A site built from exposed strands and loops poses a mixed chemical problem: its backbone amides and carbonyls need hydrogen-bond partners once water is displaced, while the aromatic and aliphatic side chains between them need nonpolar cover. The site considered here belonged to an endo-1,3(4)-beta-glucanase 1 carbohydrate binding domain-containing protein from Sordariomycetidae, and the binder was a 73-residue miniprotein. All structures and binding outcomes were computed predictions, and none was measured.

The target sequence was: MTRFTLAAAALVGLASGVLGDLETCGPAQYDPAQYVCWDNQFLCPITAGEPLSNCAGACYSKFMYSCTNNVLALLPATETPFTLTVDNPALPIHGKPVTAAGRHWTLDGETSSYCPEQVGDACPPGDETVIVSTGGRVSMSVMVPGGQQAYLDPFWNMGYTQAHSAAIPAGSILDGFGAYEGGGFVNLNGNGWGWAACPPRASGGGGPGWNLVARNETNAEKYNECHPINLKINSLPSATFGAWQYT

The starting binder was: MKEEKIRVRIRIIVIGPKPYAEVQVLDENGNIKMVIRVPRKDLEELLKKASKYVNKVLTFESKEELKEFLKKL

In silico complex, binder last:
Amino acid sequence: MTRFTLAAAALVGLASGVLGDLETCGPAQYDPAQYVCWDNQFLCPITAGEPLSNCAGACYSKFMYSCTNNVLALLPATETPFTLTVDNPALPIHGKPVTAAGRHWTLDGETSSYCPEQVGDACPPGDETVIVSTGGRVSMSVMVPGGQQAYLDPFWNMGYTQAHSAAIPAGSILDGFGAYEGGGFVNLNGNGWGWAACPPRASGGGGPGWNLVARNETNAEKYNECHPINLKINSLPSATFGAWQYT
Amino acid sequence: MKEEKIRVRIRIIVIGPKPYAEVQVLDENGNIKMVIRVPRKDLEELLKKASKYVNKVLTFESKEELKEFLKKL
Repeated sequence: MTRFTLAAAALVGLASGVLGDLETCGPAQYDPAQYVCWDNQFLCPITAGEPLSNCAGACYSKFMYSCTNNVLALLPATETPFTLTVDNPALPIHGKPVTAAGRHWTLDGETSSYCPEQVGDACPPGDETVIVSTGGRVSMSVMVPGGQQAYLDPFWNMGYTQAHSAAIPAGSILDGFGAYEGGGFVNLNGNGWGWAACPPRASGGGGPGWNLVARNETNAEKYNECHPINLKINSLPSATFGAWQYT
Repeated sequence: MKEEKIRVRIRIIVIGPKPYAEVQVLDENGNIKMVIRVPRKDLEELLKKASKYVNKVLTFESKEELKEFLKKL
């Protein structure tokens, strides 16, 4: 007989610093920094800056699901290229793009690209980071022959191959991503712990922008200065290329 | 001996590929003092088992009684 043990359950404690800011939801008081009240009876948590929506008593993320007539449905997969923006209204980088720079995905940086002079007027603009996702895998949307494969590296940061190279660090993960039309780009690896944004370090020679990390059960505790986020999909027309190559 | 009663509300949370039950432990005033997350693999099965408890305050006579109930979700 198989049973679910409490060893799989995670205990989450609540800390309240200021009691004067409580609100009411039916008979209960709650901290509006941590919960949202639906229909004066349903409390749903705020997760990664998203006040979760209510669907017939379930709290769900609009980055992955929709609710129609009290029925949850997974959003359809994307069919076109897209850009990504940070979604967490509590952060200064809310609404800022994912930016390809230094062979990695960064946040609110400067997209780094190159187009050979011989390509001429056919060069894409190269100032936006454009992504294509199919079947749980991800590529940069580029014109360079051979393309540029995106991957989750052994440190759980998103990277992409050099132009004209298939080299990927040993231990990288190539799949387990969901791209949902009208929703978000979701990291399904690591039991769905999602993404986090880490501020740039003042003392280091770090790259441009904030750092993007994929979370898992092991590393979720290591990023005390990092903030959970969603990545919103911004769809582009079919056959849109963001650059000749990202660098 | 006097046993401490435990009052909870249960919510179903779907924010990724794995749903979970959020068990909200309440204080005497009905405010949330602690949260227990109970992950599950199947959303449809979790909805079937837990939906009848949504919008209700459940009372358990002990931590052991609560643990046995959570195993059934």

In the starting model, the binder's first strand paired with the target backbone, I12 bonding to target C59 and V14 to target C59 and S61. Binder R11 lay against target F42 and hydrogen-bonded to N54 and the backbone of L43.

The first candidate carried Q24R in the binder's second strand, and the predicted outcome was a large decline in binding. The glutamine had only grazed target Y35 and L43. With the longer, positively charged arginine, the binder could not be placed reliably, so no contacts were available to explain the loss.

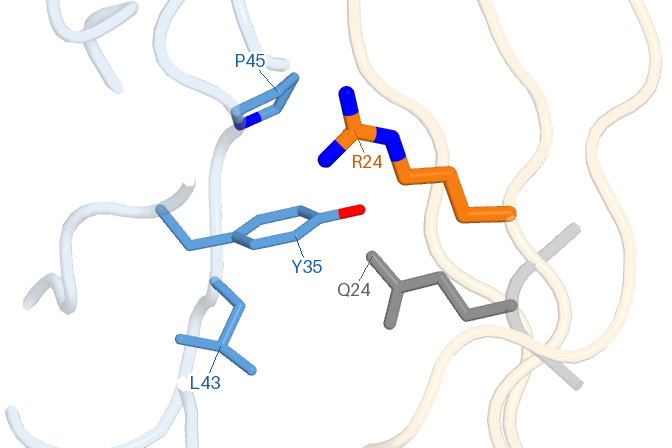
Binder Q24R near target Y35, L43 and P45, with the old side chain gray, the new one orange and target residues blue. These views use one predicted model apiece and draw its polar contacts as dashes; the text follows the consensus of the predictions, so the two can differ.

Next to the starting design, a candidate combining Q24R with K67E in the second helix was predicted to bind far better. R24 now rested against target Y35 and L43 and hydrogen-bonded to the L43 backbone, as suits a side chain with a nonpolar stem and a donor-rich tip. Binder position 67 made no lasting target contact as either lysine or glutamate, yet K67E was all that separated this candidate from the previous one. Its effect was presumably indirect, perhaps through overall charge, and it was not tested alone. The pair was carried forward in the best design so far.

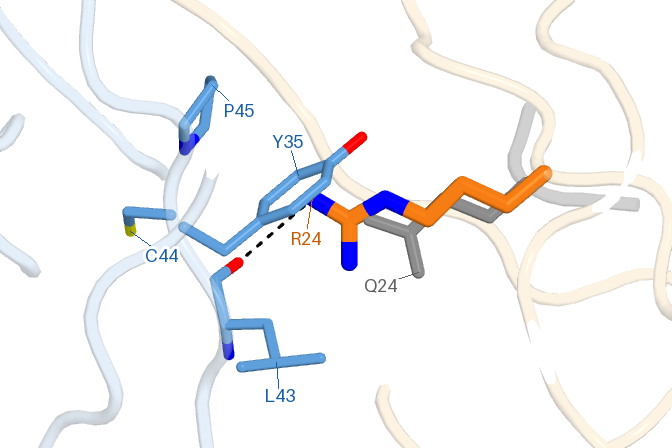
Binder Q24R with target Y35, L43, C44 and P45.

With V14W in the first strand and G16V in the following loop, the binder was expected to bind much less strongly. V14 had combined its backbone pairing with side-chain contacts to target Y60, Y65 and L72, while the G16 backbone had bonded to target Y65. No dependable bound arrangement emerged. Tryptophan may have been too bulky, or valine may have restricted a loop that needed glycine's freedom, but the two effects could not be separated.

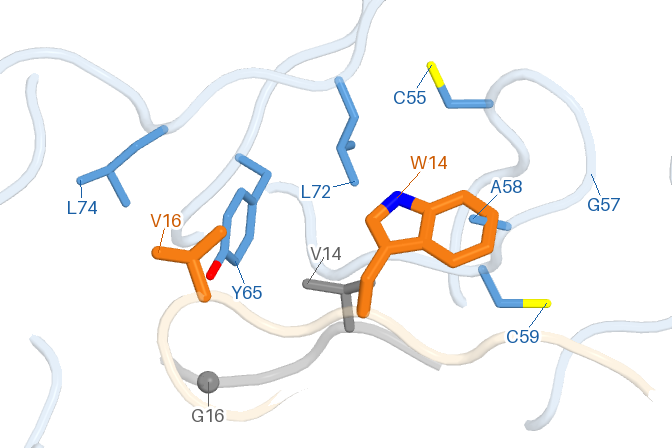
Binder V14W and G16V with target residues including C59, Y65 and L72.

L47R, in the first helix, greatly weakened predicted binding. The leucine had brushed target A58, whereas the arginine brushed A56, and the backbone bond between binder V14 and target S61 disappeared. These alanines offered no side-chain partner for a charge, and accommodating the arginine may have loosened the strand pairing.

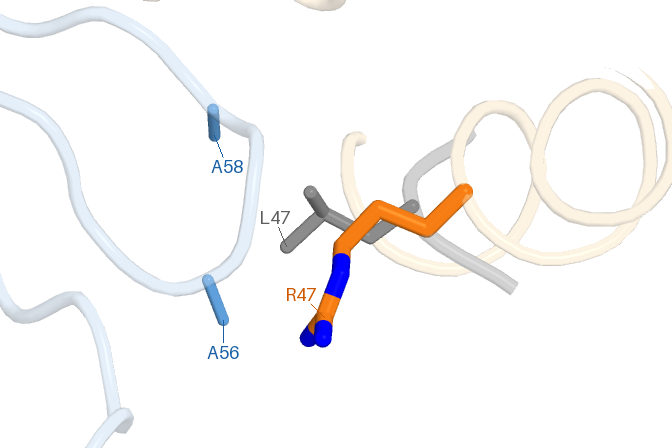
Binder L47R with target A56 and A58.

The next replacement was K63E in the second helix, and the computed outcome was a steep decline. The lysine had no persistent contact with the target, and the variant's placement was too uncertain to interpret. Although the contacts gave no explanation, added negative charge on this helix was evidently not a general benefit.

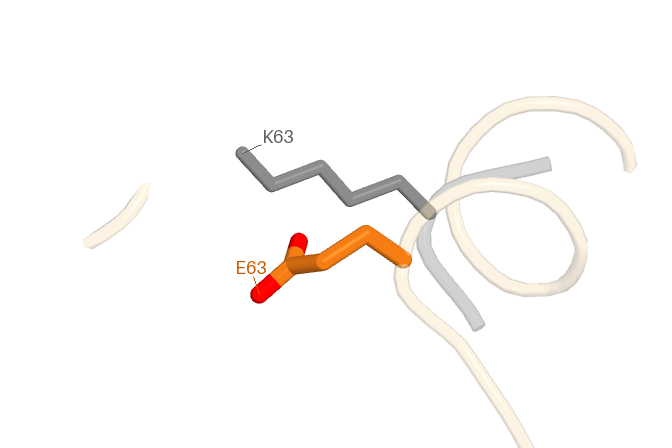
Binder K63E, with no target residue near enough to be drawn.

Compared with the best design so far, a candidate bearing N31P in a loop and R37Q in the third strand was predicted to bind far worse. N31 had lightly touched target L22 and Q29, and R37 had just reached target W193. The variant had no well-defined position on the target. Either proline's backbone constraint or the loss of arginine's reach and charge could have been responsible.

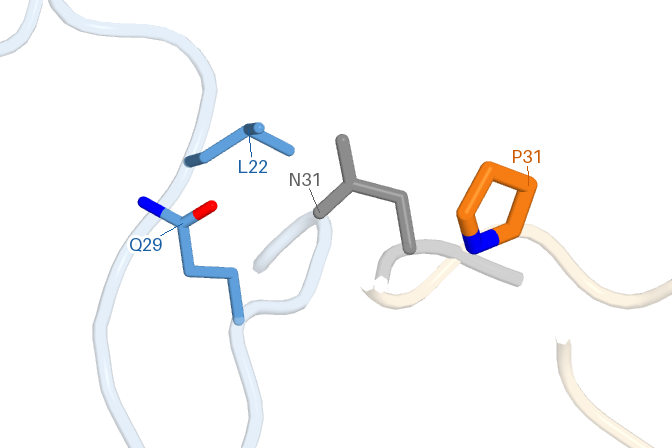
Binder N31P with target L22 and Q29.

When R11S was introduced into the first strand, the binder was modelled as binding much more strongly. The arginine had contacted target F42 and G57 and hydrogen-bonded to N54 and the backbones of L43 and G57, whereas serine simply sat against target P45. The binder shifted, however, and its R9 now covered target Y35 and L43 and bonded to the Q29 backbone. The smaller side chain probably allowed a better overall fit, despite some contacts lost at binder I13, I15 and P17. R11S joined Q24R and K67E in the best design so far.

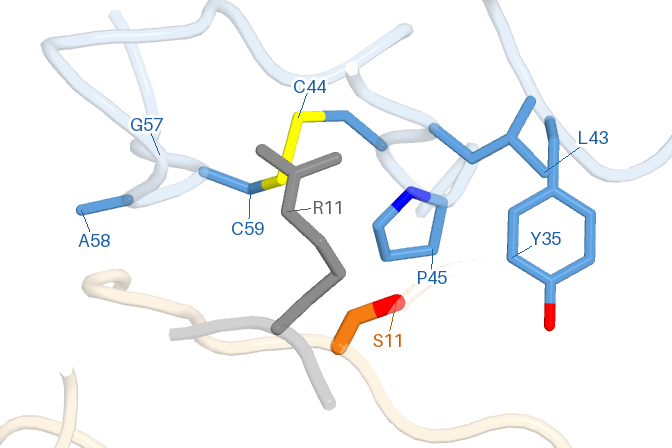
Binder R11S with target residues including Y35, L43, P45 and G57.

Together, I13V in the first strand and P17R in the adjoining loop had essentially no effect on predicted binding. Binder position 13 kept target P45 and exchanged L52 for C59, while position 17 moved from target N191 to M64. As the binder shifted, its E22 gained a hydrogen bond to target Y35 and its R9 lost the recently acquired contacts. Gains and losses may have cancelled, and neither replacement was retained.

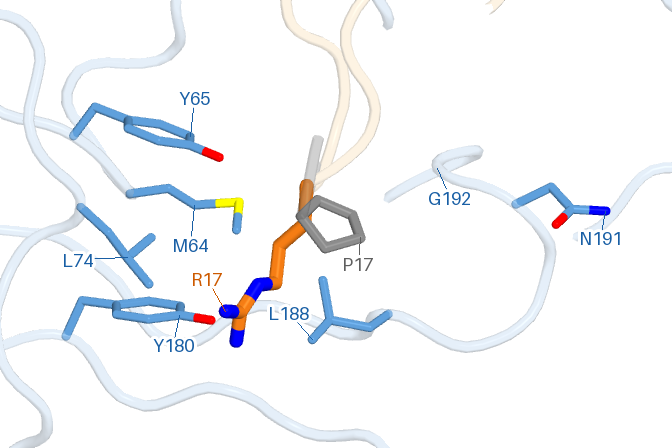
Binder P17R with target residues including M64, L188 and N191.

P17R was then paired with R37Y, and the prediction was a large decline in binding. In the best design so far, R37 lay against target W193 and bonded to the G192 backbone; the tyrosine held no stable contact. Binder R17 met target L188, and binder V14 lost both its contact with target Y60 and its backbone bond to S61. Since P17R had been tolerated alongside I13V, suspicion fell on R37Y or on the combination.

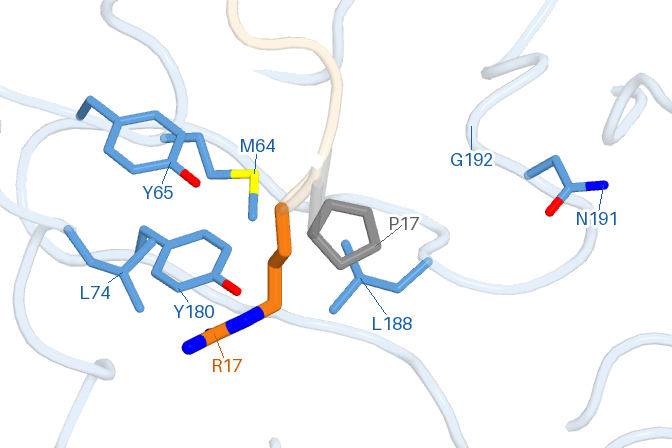
Binder P17R with target residues including Y65, L188 and N191.

Relative to the best design so far, the candidate with R37Y alone was predicted to bind worse. Tyrosine still lay against target W193 but lacked the bond to G192, and binder I15 and Y20 lost contacts with the same target loop. Arginine probably suited this spot because it could both lean on an aromatic ring and donate a hydrogen bond to a carbonyl. The loss was milder than with P17R also present.

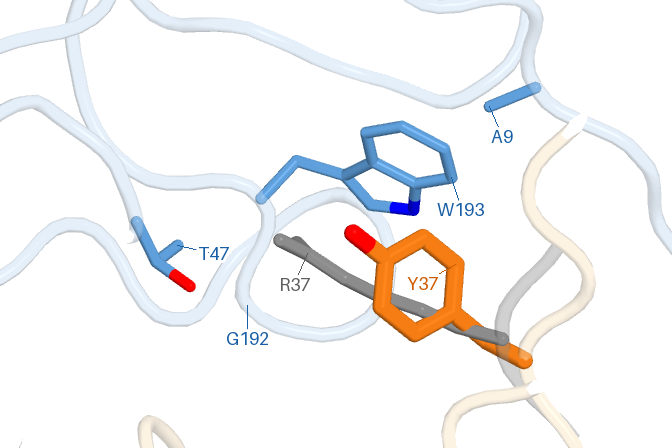
Binder R37Y with target A9, T47, G192 and W193.

With the loop replacement N55G, the binder was expected to hold the target much less strongly. The asparagine had hydrogen-bonded to the backbones of target Q41 and L43 and nestled against L43, whereas glycine scarcely reached Q41. The binder moved, and its S11 left target P45. Removing the amide likely cost an anchor and may also have made the loop more flexible.

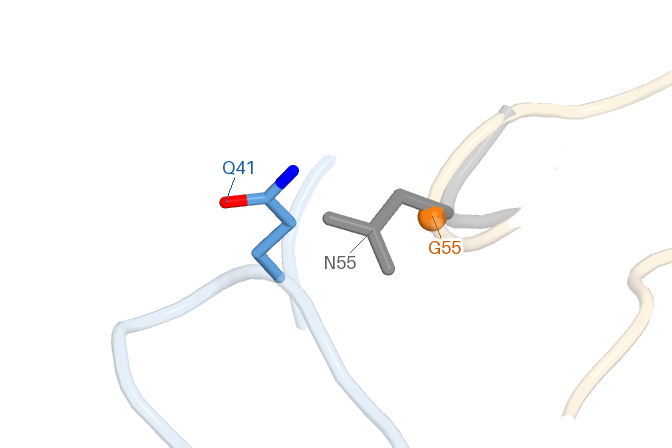
Binder N55G with target Q41.

I12A in the first strand, combined with I36L in the third, sharply weakened modelled binding. Alanine preserved the contact with target A58 and the backbone bond to C59, and L36 newly reached target F4. The binder nevertheless shifted, taking its R9 away from target Q29, Y35 and L43. Reduced nonpolar bulk at position 12 was a plausible cause, although neither replacement was examined alone.

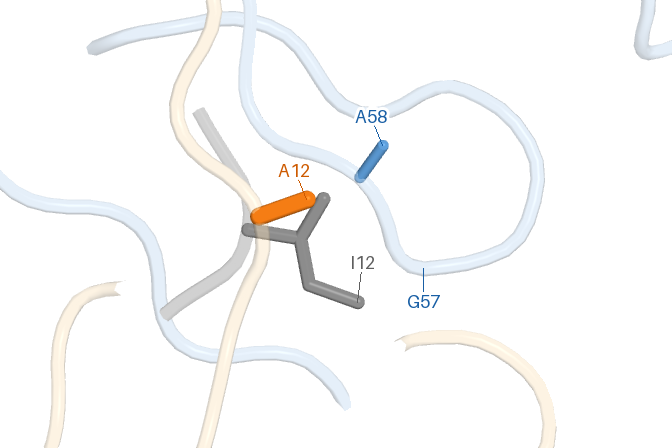
Binder I12A with target G57 and A58.

Another candidate carried P19L in a loop and M34E in the third strand, and its computed binding fell steeply. Neither position engaged the target before or after, yet the binder moved and its R9 again lost target Q29, Y35 and L43. Any effect was presumably transmitted through the binder's own conformation.

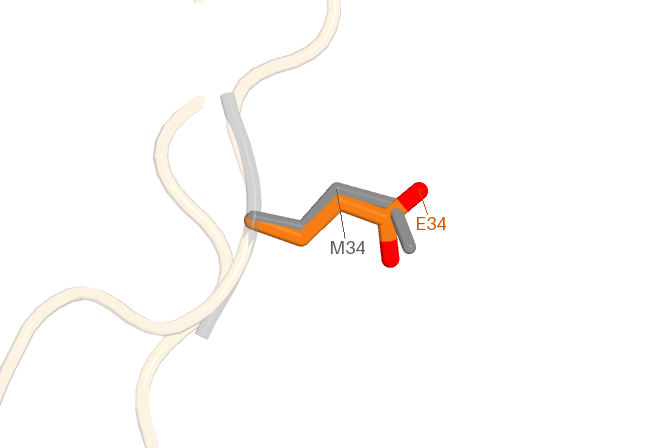
Binder M34E, with no target residue near enough to be drawn.

Against the best design so far, the variant with L43Y in the first helix and K71E in the second was predicted to bind far worse. Binder position 43 moved from target A58 to L72, E71 met target F4, and binder L47 also lost target A58. The larger ring may have displaced the first helix from this small nonpolar patch, but a contribution from K71E could not be excluded.

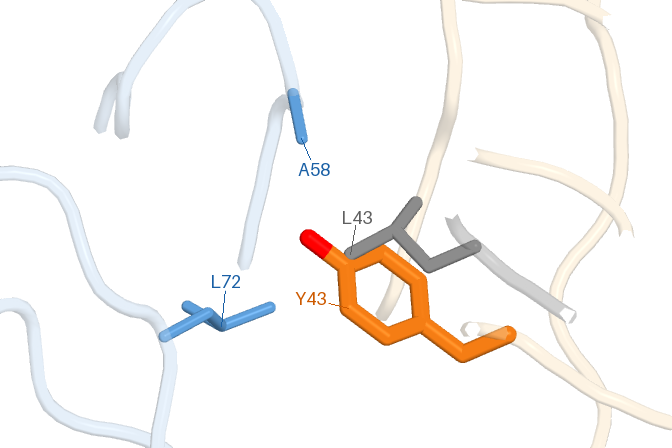
Binder L43Y with target A58 and L72.

With E67L in the second helix, the binder was expected to bind less strongly. Unlike the glutamate, leucine made contact with target F4 and L6, while binder R24 lost a hydrogen bond to target T47. The added nonpolar contact thus brought no net benefit. Glutamate had now been preferred to both lysine and leucine here, for reasons its own contacts did not reveal.

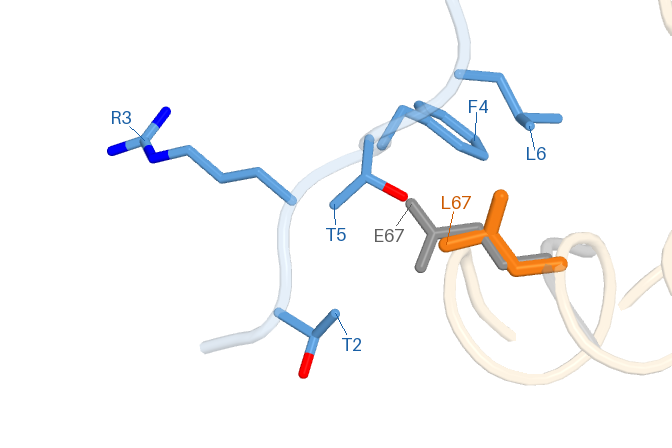
Binder E67L with target residues including R3, F4 and L6.

The best design overall carried R11S, Q24R and K67E, and was predicted to bind far better than the start, with a confidently modelled interface.

Its sequence was: MKEEKIRVRISIIVIGPKPYAEVRVLDENGNIKMVIRVPRKDLEELLKKASKYVNKVLTFESKEELEEFLKKL

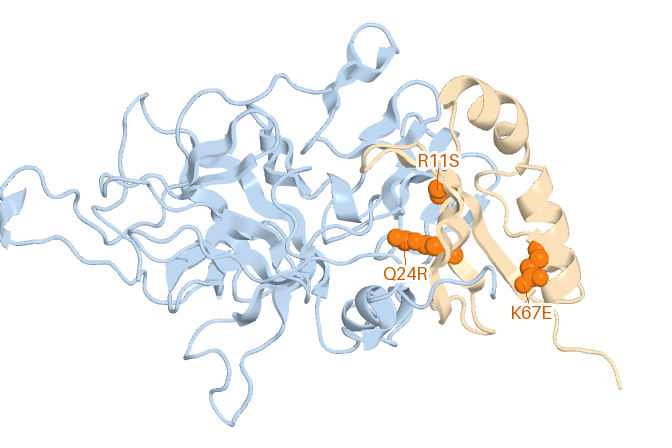
The whole final complex, with the target pale blue, the binder pale orange and side chains differing from the start as orange spheres.

Taken together, the predictions favored a binder strand paired with the backbone of target C59 and S61, with branched nonpolar side chains at binder positions 12 to 15 followed by glycine. They favored a small residue at binder position 11, with R9 covering target Y35 and L43, and leucines at binder positions 43 and 47 over target A58. Around this core, the preferred side chains donated hydrogen bonds to the target backbone: binder R24 to Q34 and I46, binder R37 to G192 beside W193, and binder N55 to Q41 and L43. R24 fared best with glutamate at binder position 67. The predictions disfavored arginine at binder position 47, loss of the donors at 37 and 55 and, less certainly, added bulk at 14, 16 or 43. They also cautioned against treating positions outside the interface, such as binder K63, as free to change.